User: What is the target, and where does the binder sit?

Expert: It is a DUF1508 domain-containing protein from Mycobacteroides, possibly just one domain. The site spans strands, a helix and neighbouring loops, mixing aromatic and charged side chains. All structures and binding effects here are predicted by computation, not measured experimentally.

User: The target sequence is: MSKAKPVPGTVEAFPRKDNDGFAWKWTSPKGNEHFNYGPYPTKAAAAAAGRKFARNFTAKPTHTPPEPEDE

The starting 91-residue minibinder, our first baseline, is: SMKKKLIIKILSRLKKIAKKLGLKEIADMIQSAKNFVKDADSDDDAKYTAILMLDPILEKISLDLAKGKNVKAAKKIQKAAKKAKKEVKKL

Predicted complex (target, then binder):
């Protein structure tokens, strides 16, 4: 059973100029836009990368746990 | 917030480098990162936001290098972006 988690905001994949692959844009719920111009080989690959980024951004901490950079 | 202001300055300097090198797409991505940092809810949120958003910028640079696109400029901005990420991590 496969279940895509909903992501906040909107992910849009679009072709780059000169048939040079695909890019994505994520518009956050606050209205900020983030782009990755790739190029990605397909529109589906670009859209998937954008959704992955949106999930990672949404899941990031908003206040500090202890930073794990000490080794 | 002092840490947020420092992060924005680091990203502004990185954007200026990208623009001077003619790397318009990378400069746009850095501006996007600045906008997200400005809208962060705290200094810690700003730090995590900047680190997270520098990763796709470094990925884009790596894709350009792999395609042989703007190699000289891409190597320069790659070095600057890695340095910026290190600077942010130290805050």
């Amino acid at each position: 059973m496969s279940k895509a988690k909903p992501v906040p905001g909107t992910v849009e994949a679009f072709p780059r100029k000169d048939n040079d692959g695909f890019a994505w844009k994520w518009t956050s719920p606050k209205g900020n836009e983030h782009f990755n111009y790739g190029p990605y080989p397909t529109k589906a690959a670009a859209a998937a990368a954008g959704r992955k980024f949106a999930r990672n951004f949404t899941a990031k901490p908003t206040h500090t746990p202890p930073e794990p950079e000490d080794e | 917030s002092m840490k947020k202001k420092l992060i924005i300055k680091i990203l502004s300097r990185l954007k200026k480098i990208a623009k001077k090198l003619g790397l318009k797409e990378i400069a746009d991505m850095i501006q996007s990162a600045k906008n997200f940092v400005k809208d962060a809810d705290s200094d810690d949120d700003a730090k995590y936001t900047a680190i997270l958003m520098l990763d796709p910028i470094l990925e884009k640079i790596s894709l350009d290098l792999a395609k042989g696109k703007n190699v000289k400029a891409a190597k320069k901005i790659q070095k600057a972006a890695k340095k910026a990420k290190k600077e942010v991590k130290k805050l």

What does E59->D do?

Expert: E59, in binder helix 3, only grazes target N36 and Y40. Shortening it is predicted to be tolerated. D59 makes no lasting contact, and there was probably little to lose. The baseline stays.

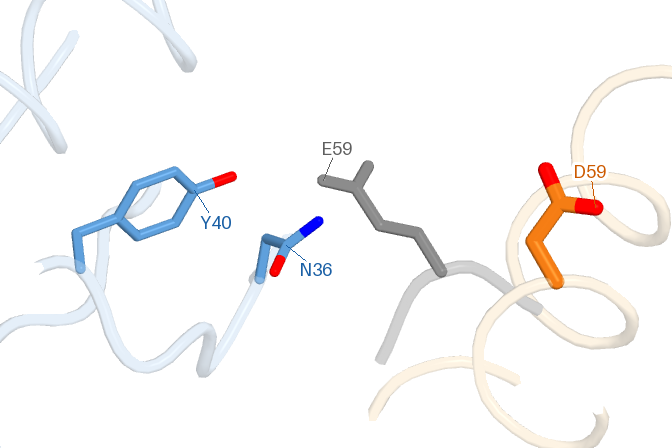
E59->D beside target N36 and Y40, with the old side chain gray, the new one orange and target residues blue. The close-ups each come from a single predicted structure, whose polar contacts are dashed; the discussion ignores those that don't recur across predictions.

User: And D39->N?

Expert: D39, in binder helix 2, forms a salt bridge with target K30 and hydrogen bonds with K30 and N32. The replacement is predicted to weaken binding greatly and is dropped. No reliable binding arrangement emerges, possibly because the neutral amide cannot pair charges with K30.

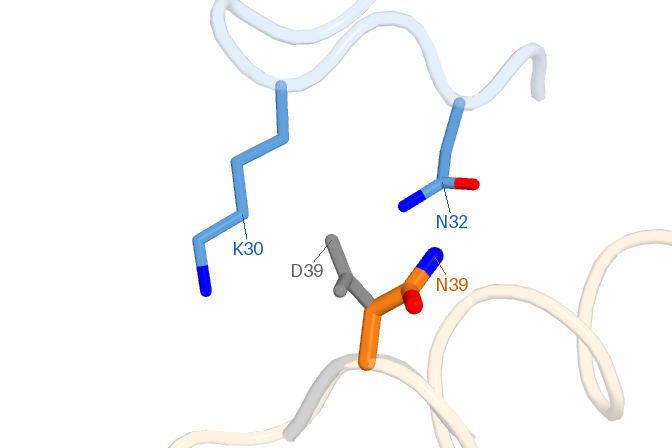
D39->N, overlaid on the baseline pose, with target K30 and N32.

User: What about D39->S + K47->R?

Expert: This changes the same partner of target K30, plus a helix 3 lysine without steady contacts. The predicted effect is strongly negative, so neither is kept. The binder's placement is uncertain. Losing the charge again is a plausible cause, though the replacements are not separated.

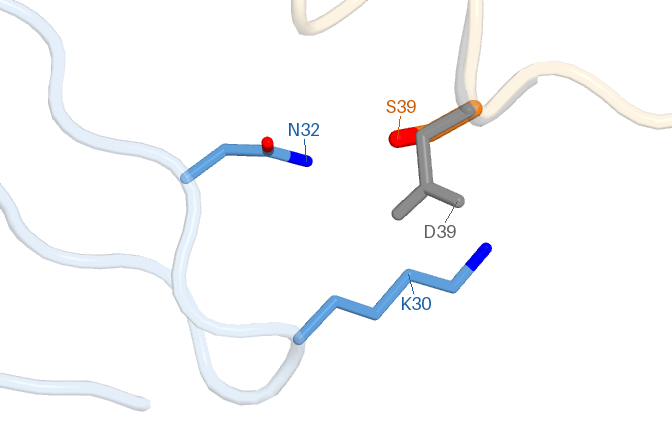
D39->S, overlaid on the baseline pose, with target K30 and N32.

User: How does E25->P fare?

Expert: E25, in helix 2, pairs with target R16 and rests against Y37. Predicted binding is about the same, and the baseline stands. Proline still meets Y37, suggesting the salt bridge is dispensable.

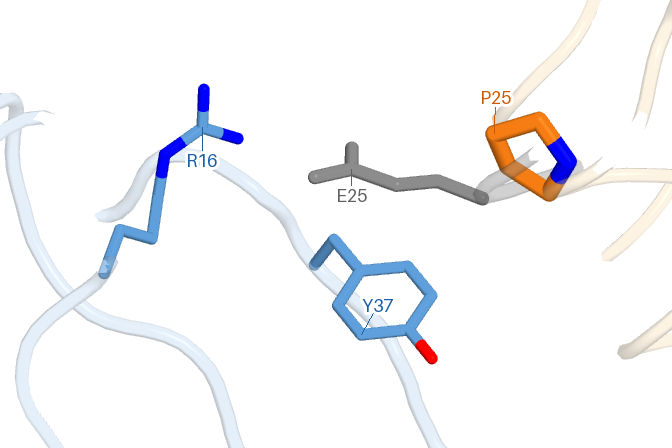
E25->P with target R16 and Y37.

User: And E25->Y + S32->T?

Expert: Alongside E25, this changes helix 2's S32, which hydrogen-bonds to target H34 and the E33 backbone. The design is expected to be a weaker binder and is set aside. It cannot be placed reliably; either tyrosine's bulk or threonine's branching might interfere.

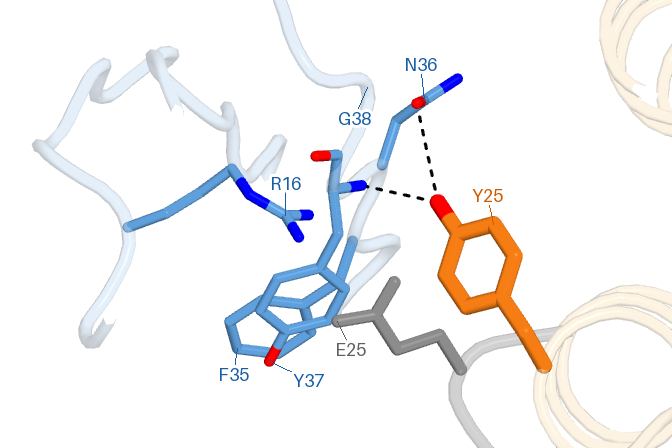
E25->Y with target R16 and F35 through G38.

User: What happens with L63->A?

Expert: L63, in helix 3, lies against target G38. The predicted effect is neutral, leaving the baseline unchanged. Alanine loses that contact, which apparently contributes little in this design.

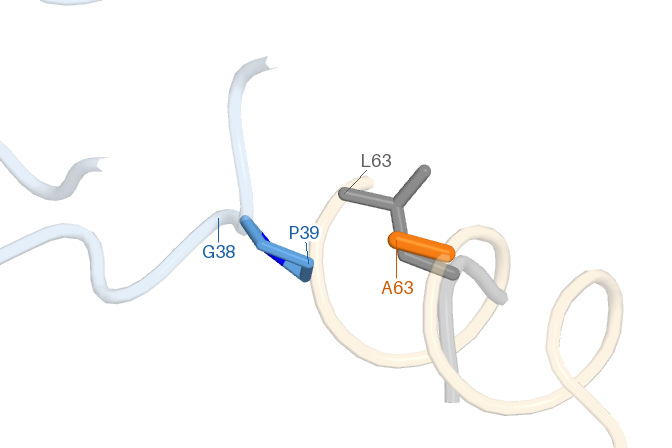
L63->A with target G38 and P39.

User: What about N35->D + F36->M?

Expert: In binder helix 2, N35 skims target N32, while F36 nestles among target W26, S28, N32, E33, H34 and F57. The pair is predicted to be very damaging and is discarded. Without a dependable pose, the contacts cannot show which replacement is responsible.

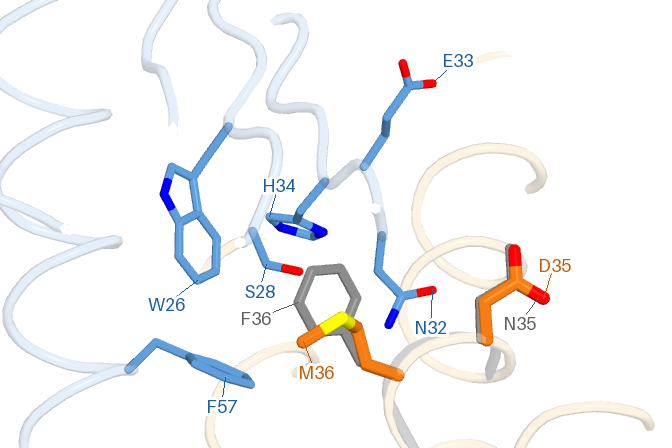
N35->D + F36->M, overlaid on the baseline pose, with target W26, N32, H34 and F57.

User: And Y48->W + T49->S?

Expert: In helix 3, Y48 touches target P61, while T49 touches target F57 and hydrogen-bonds to K60. The pair is predicted to be tolerated, and the baseline holds. Tryptophan reaches target K60, P61 and P65 and adds backbone hydrogen bonds; serine keeps F57 but loses the K60 bond. Gains and losses may cancel.

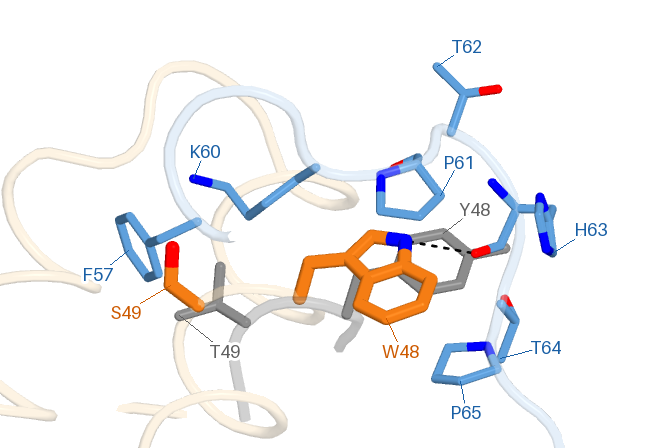
Y48->W + T49->S with target F57 and K60 through P65.

User: What does S32->Y + K89->N do?

Expert: Binder S32 bonds to target E33 and H34, whereas K89, in helix 4, has no stable contact. This design is expected to be a much weaker binder and is dropped. Its pose is unresolved. Crowding by tyrosine at the target strand seems likelier than an effect of K89->N, but neither is isolated.

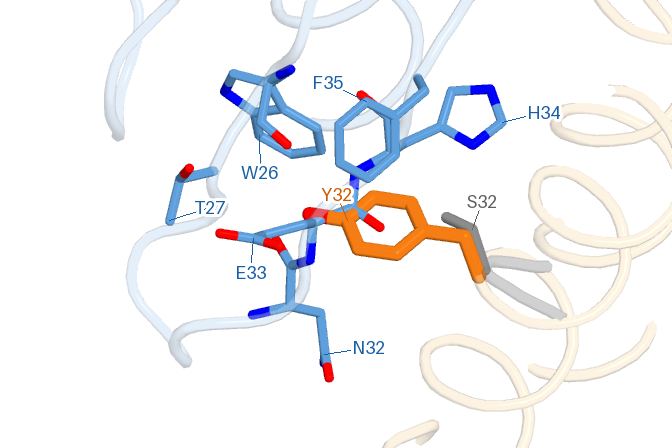
S32->Y, overlaid on the baseline pose, with target W26, T27 and N32 through F35.

User: And F36->M alone?

Expert: This removes the ring lying among target W26, H34, F57 and their neighbours. It is predicted to strengthen binding and joins the baseline. Methionine keeps only W26 and F57, so the contacts do not explain the gain, though a flexible chain may fit more comfortably. The earlier paired loss now points to N35->D, alone or in combination.

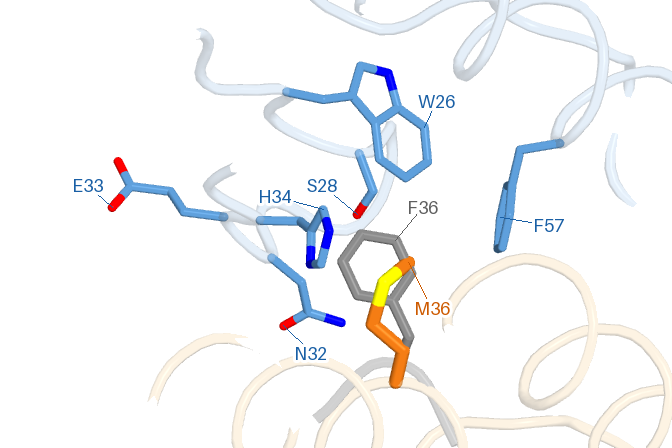
F36->M with target W26, S28, N32, E33, H34 and F57.

User: What about M29->Q?

Expert: In this baseline, helix 2's M29 touches target N36 and Y37. The replacement is predicted to be advantageous and is carried forward. Glutamine keeps both contacts, reaches target F35 and hydrogen-bonds to the Y37 backbone. Its amide probably satisfies a polar group that methionine cannot.

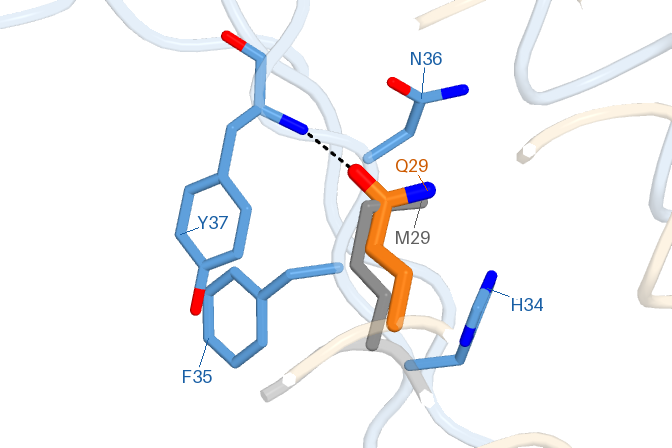
M29->Q with target H34 through Y37.

User: How does Y48->W do by itself?

Expert: Binder Y48 now leans on target K60 and P61. Predicted binding hardly changes, so tyrosine stays. Tryptophan touches the same residues, and its larger ring seems to add nothing useful.

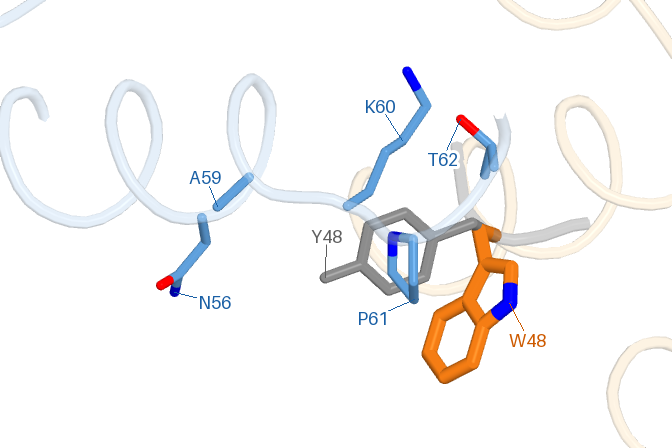
Y48->W with target N56 and A59 through T62.

User: And D28->K + P56->N?

Expert: D28, in helix 2, touches and hydrogen-bonds to target Y37. P56, in helix 3, contacts target W24 and F53, and its backbone bonds to N36. The predicted effect is strongly positive, and both enter the baseline.

Binder K28 still touches Y37, without the hydrogen bond. Binder N56 retains proline's contacts and adds hydrogen bonds to target N36 and the F35 backbone. Those bonds may help, as may removing a proline from a helix, but this design cannot apportion the credit.

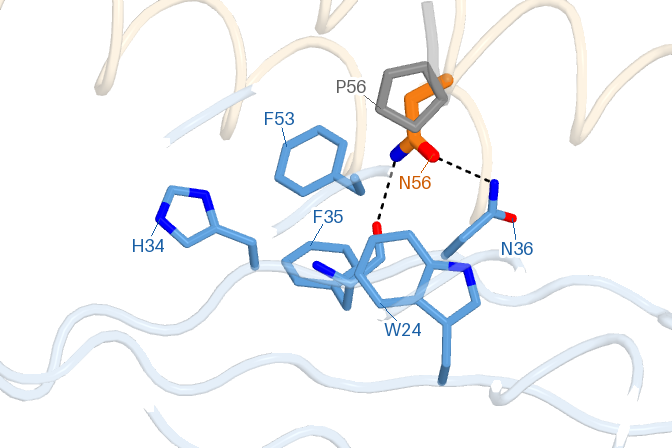
P56->N with target W24, H34, F35, N36 and F53.

User: What happens with K69->G?

Expert: K69, in a binder loop, forms salt bridges with target D18 and D20 but sits near the positive R16. Glycine is predicted to be tolerated, with no change of baseline. It makes no steady contact; perhaps the lost attraction and relieved repulsion balance.

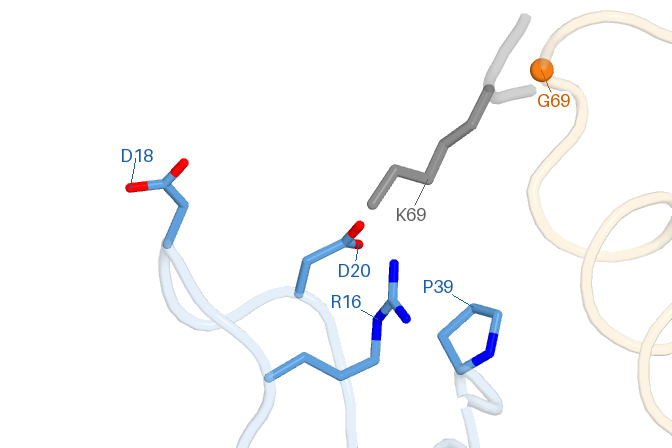
K69->G with target R16, D18, D20 and P39.

User: And L63->K?

Expert: Binder L63 now covers target G38, P39 and Y40. Lysine is predicted to weaken binding sharply, so leucine stays. The same residues remain in contact, suggesting a cost for partly burying a charge. That would fit the earlier tolerance of uncharged alanine.

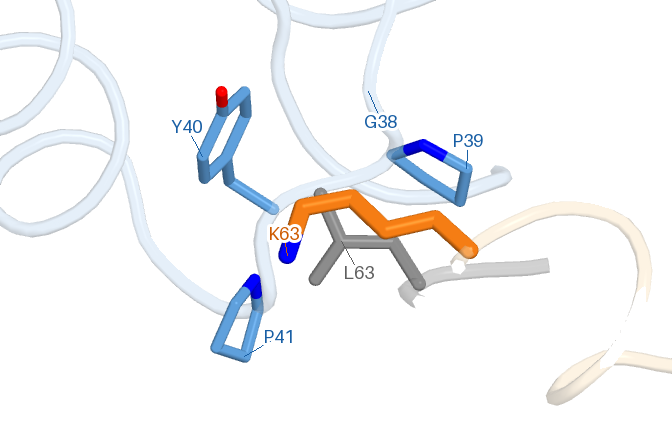
L63->K with target G38 through P41.

User: What about Y48->W + N56->P?

Expert: Binder Y48 touches target K60 and P61 and bonds to the backbone of target N56. The binder's own N56 bonds to target F35 and N36. The design is expected to be a far weaker binder and is not kept.

Tryptophan spreads along the target loop to P66, while proline loses asparagine's side-chain hydrogen bonds and the contact with target W24. Since Y48->W was neutral earlier, restoring proline is the likely cause.

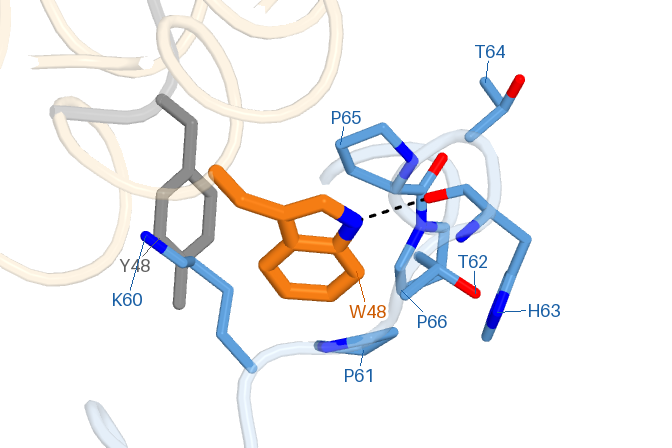
Y48->W with target K60 through P66.

User: Which design is best overall?

Expert: The one carrying D28->K + M29->Q + F36->M + P56->N, which has a confidently modelled interface and is predicted to bind far more strongly than the start. Its sequence is: SMKKKLIIKILSRLKKIAKKLGLKEIAKQIQSAKNMVKDADSDDDAKYTAILMLDNILEKISLDLAKGKNVKAAKKIQKAAKKAKKEVKKL

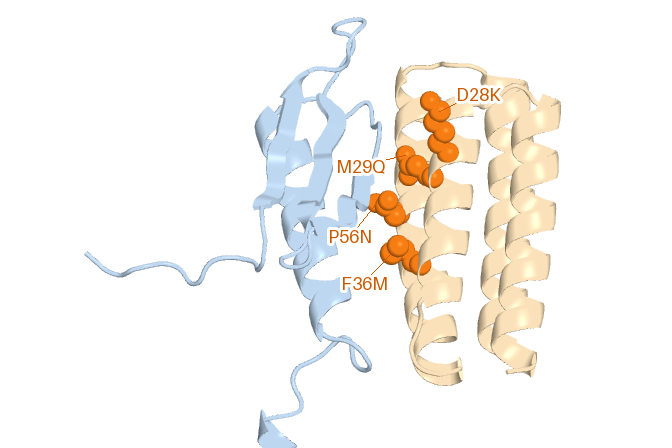
The final complex, with the target pale blue, the binder pale orange and side chains differing from the start as orange spheres.

User: What does this target want from a binder?

Expert: The predictions favor amides at binder positions 29 and 56, hydrogen-bonding along target F35 to Y37. Around them, they favor nonpolar contacts: methionine at 36 against target F57, binder L52 and M53 against target F53 (neither varied here), and an uncharged residue at 63 beside target G38 to Y40. Binder K28 belongs to the best design, but its own contribution is unknown.

Binder positions 25, 48, 59 and 69 each accept a replacement without predicted gain. The predictions argue against proline at 56, lysine at 63 and, less certainly, aspartate at 35 or larger residues at 32. They also favor keeping binder D39, which matters in the starting design, although its salt bridge to target K30 is absent from the final interface.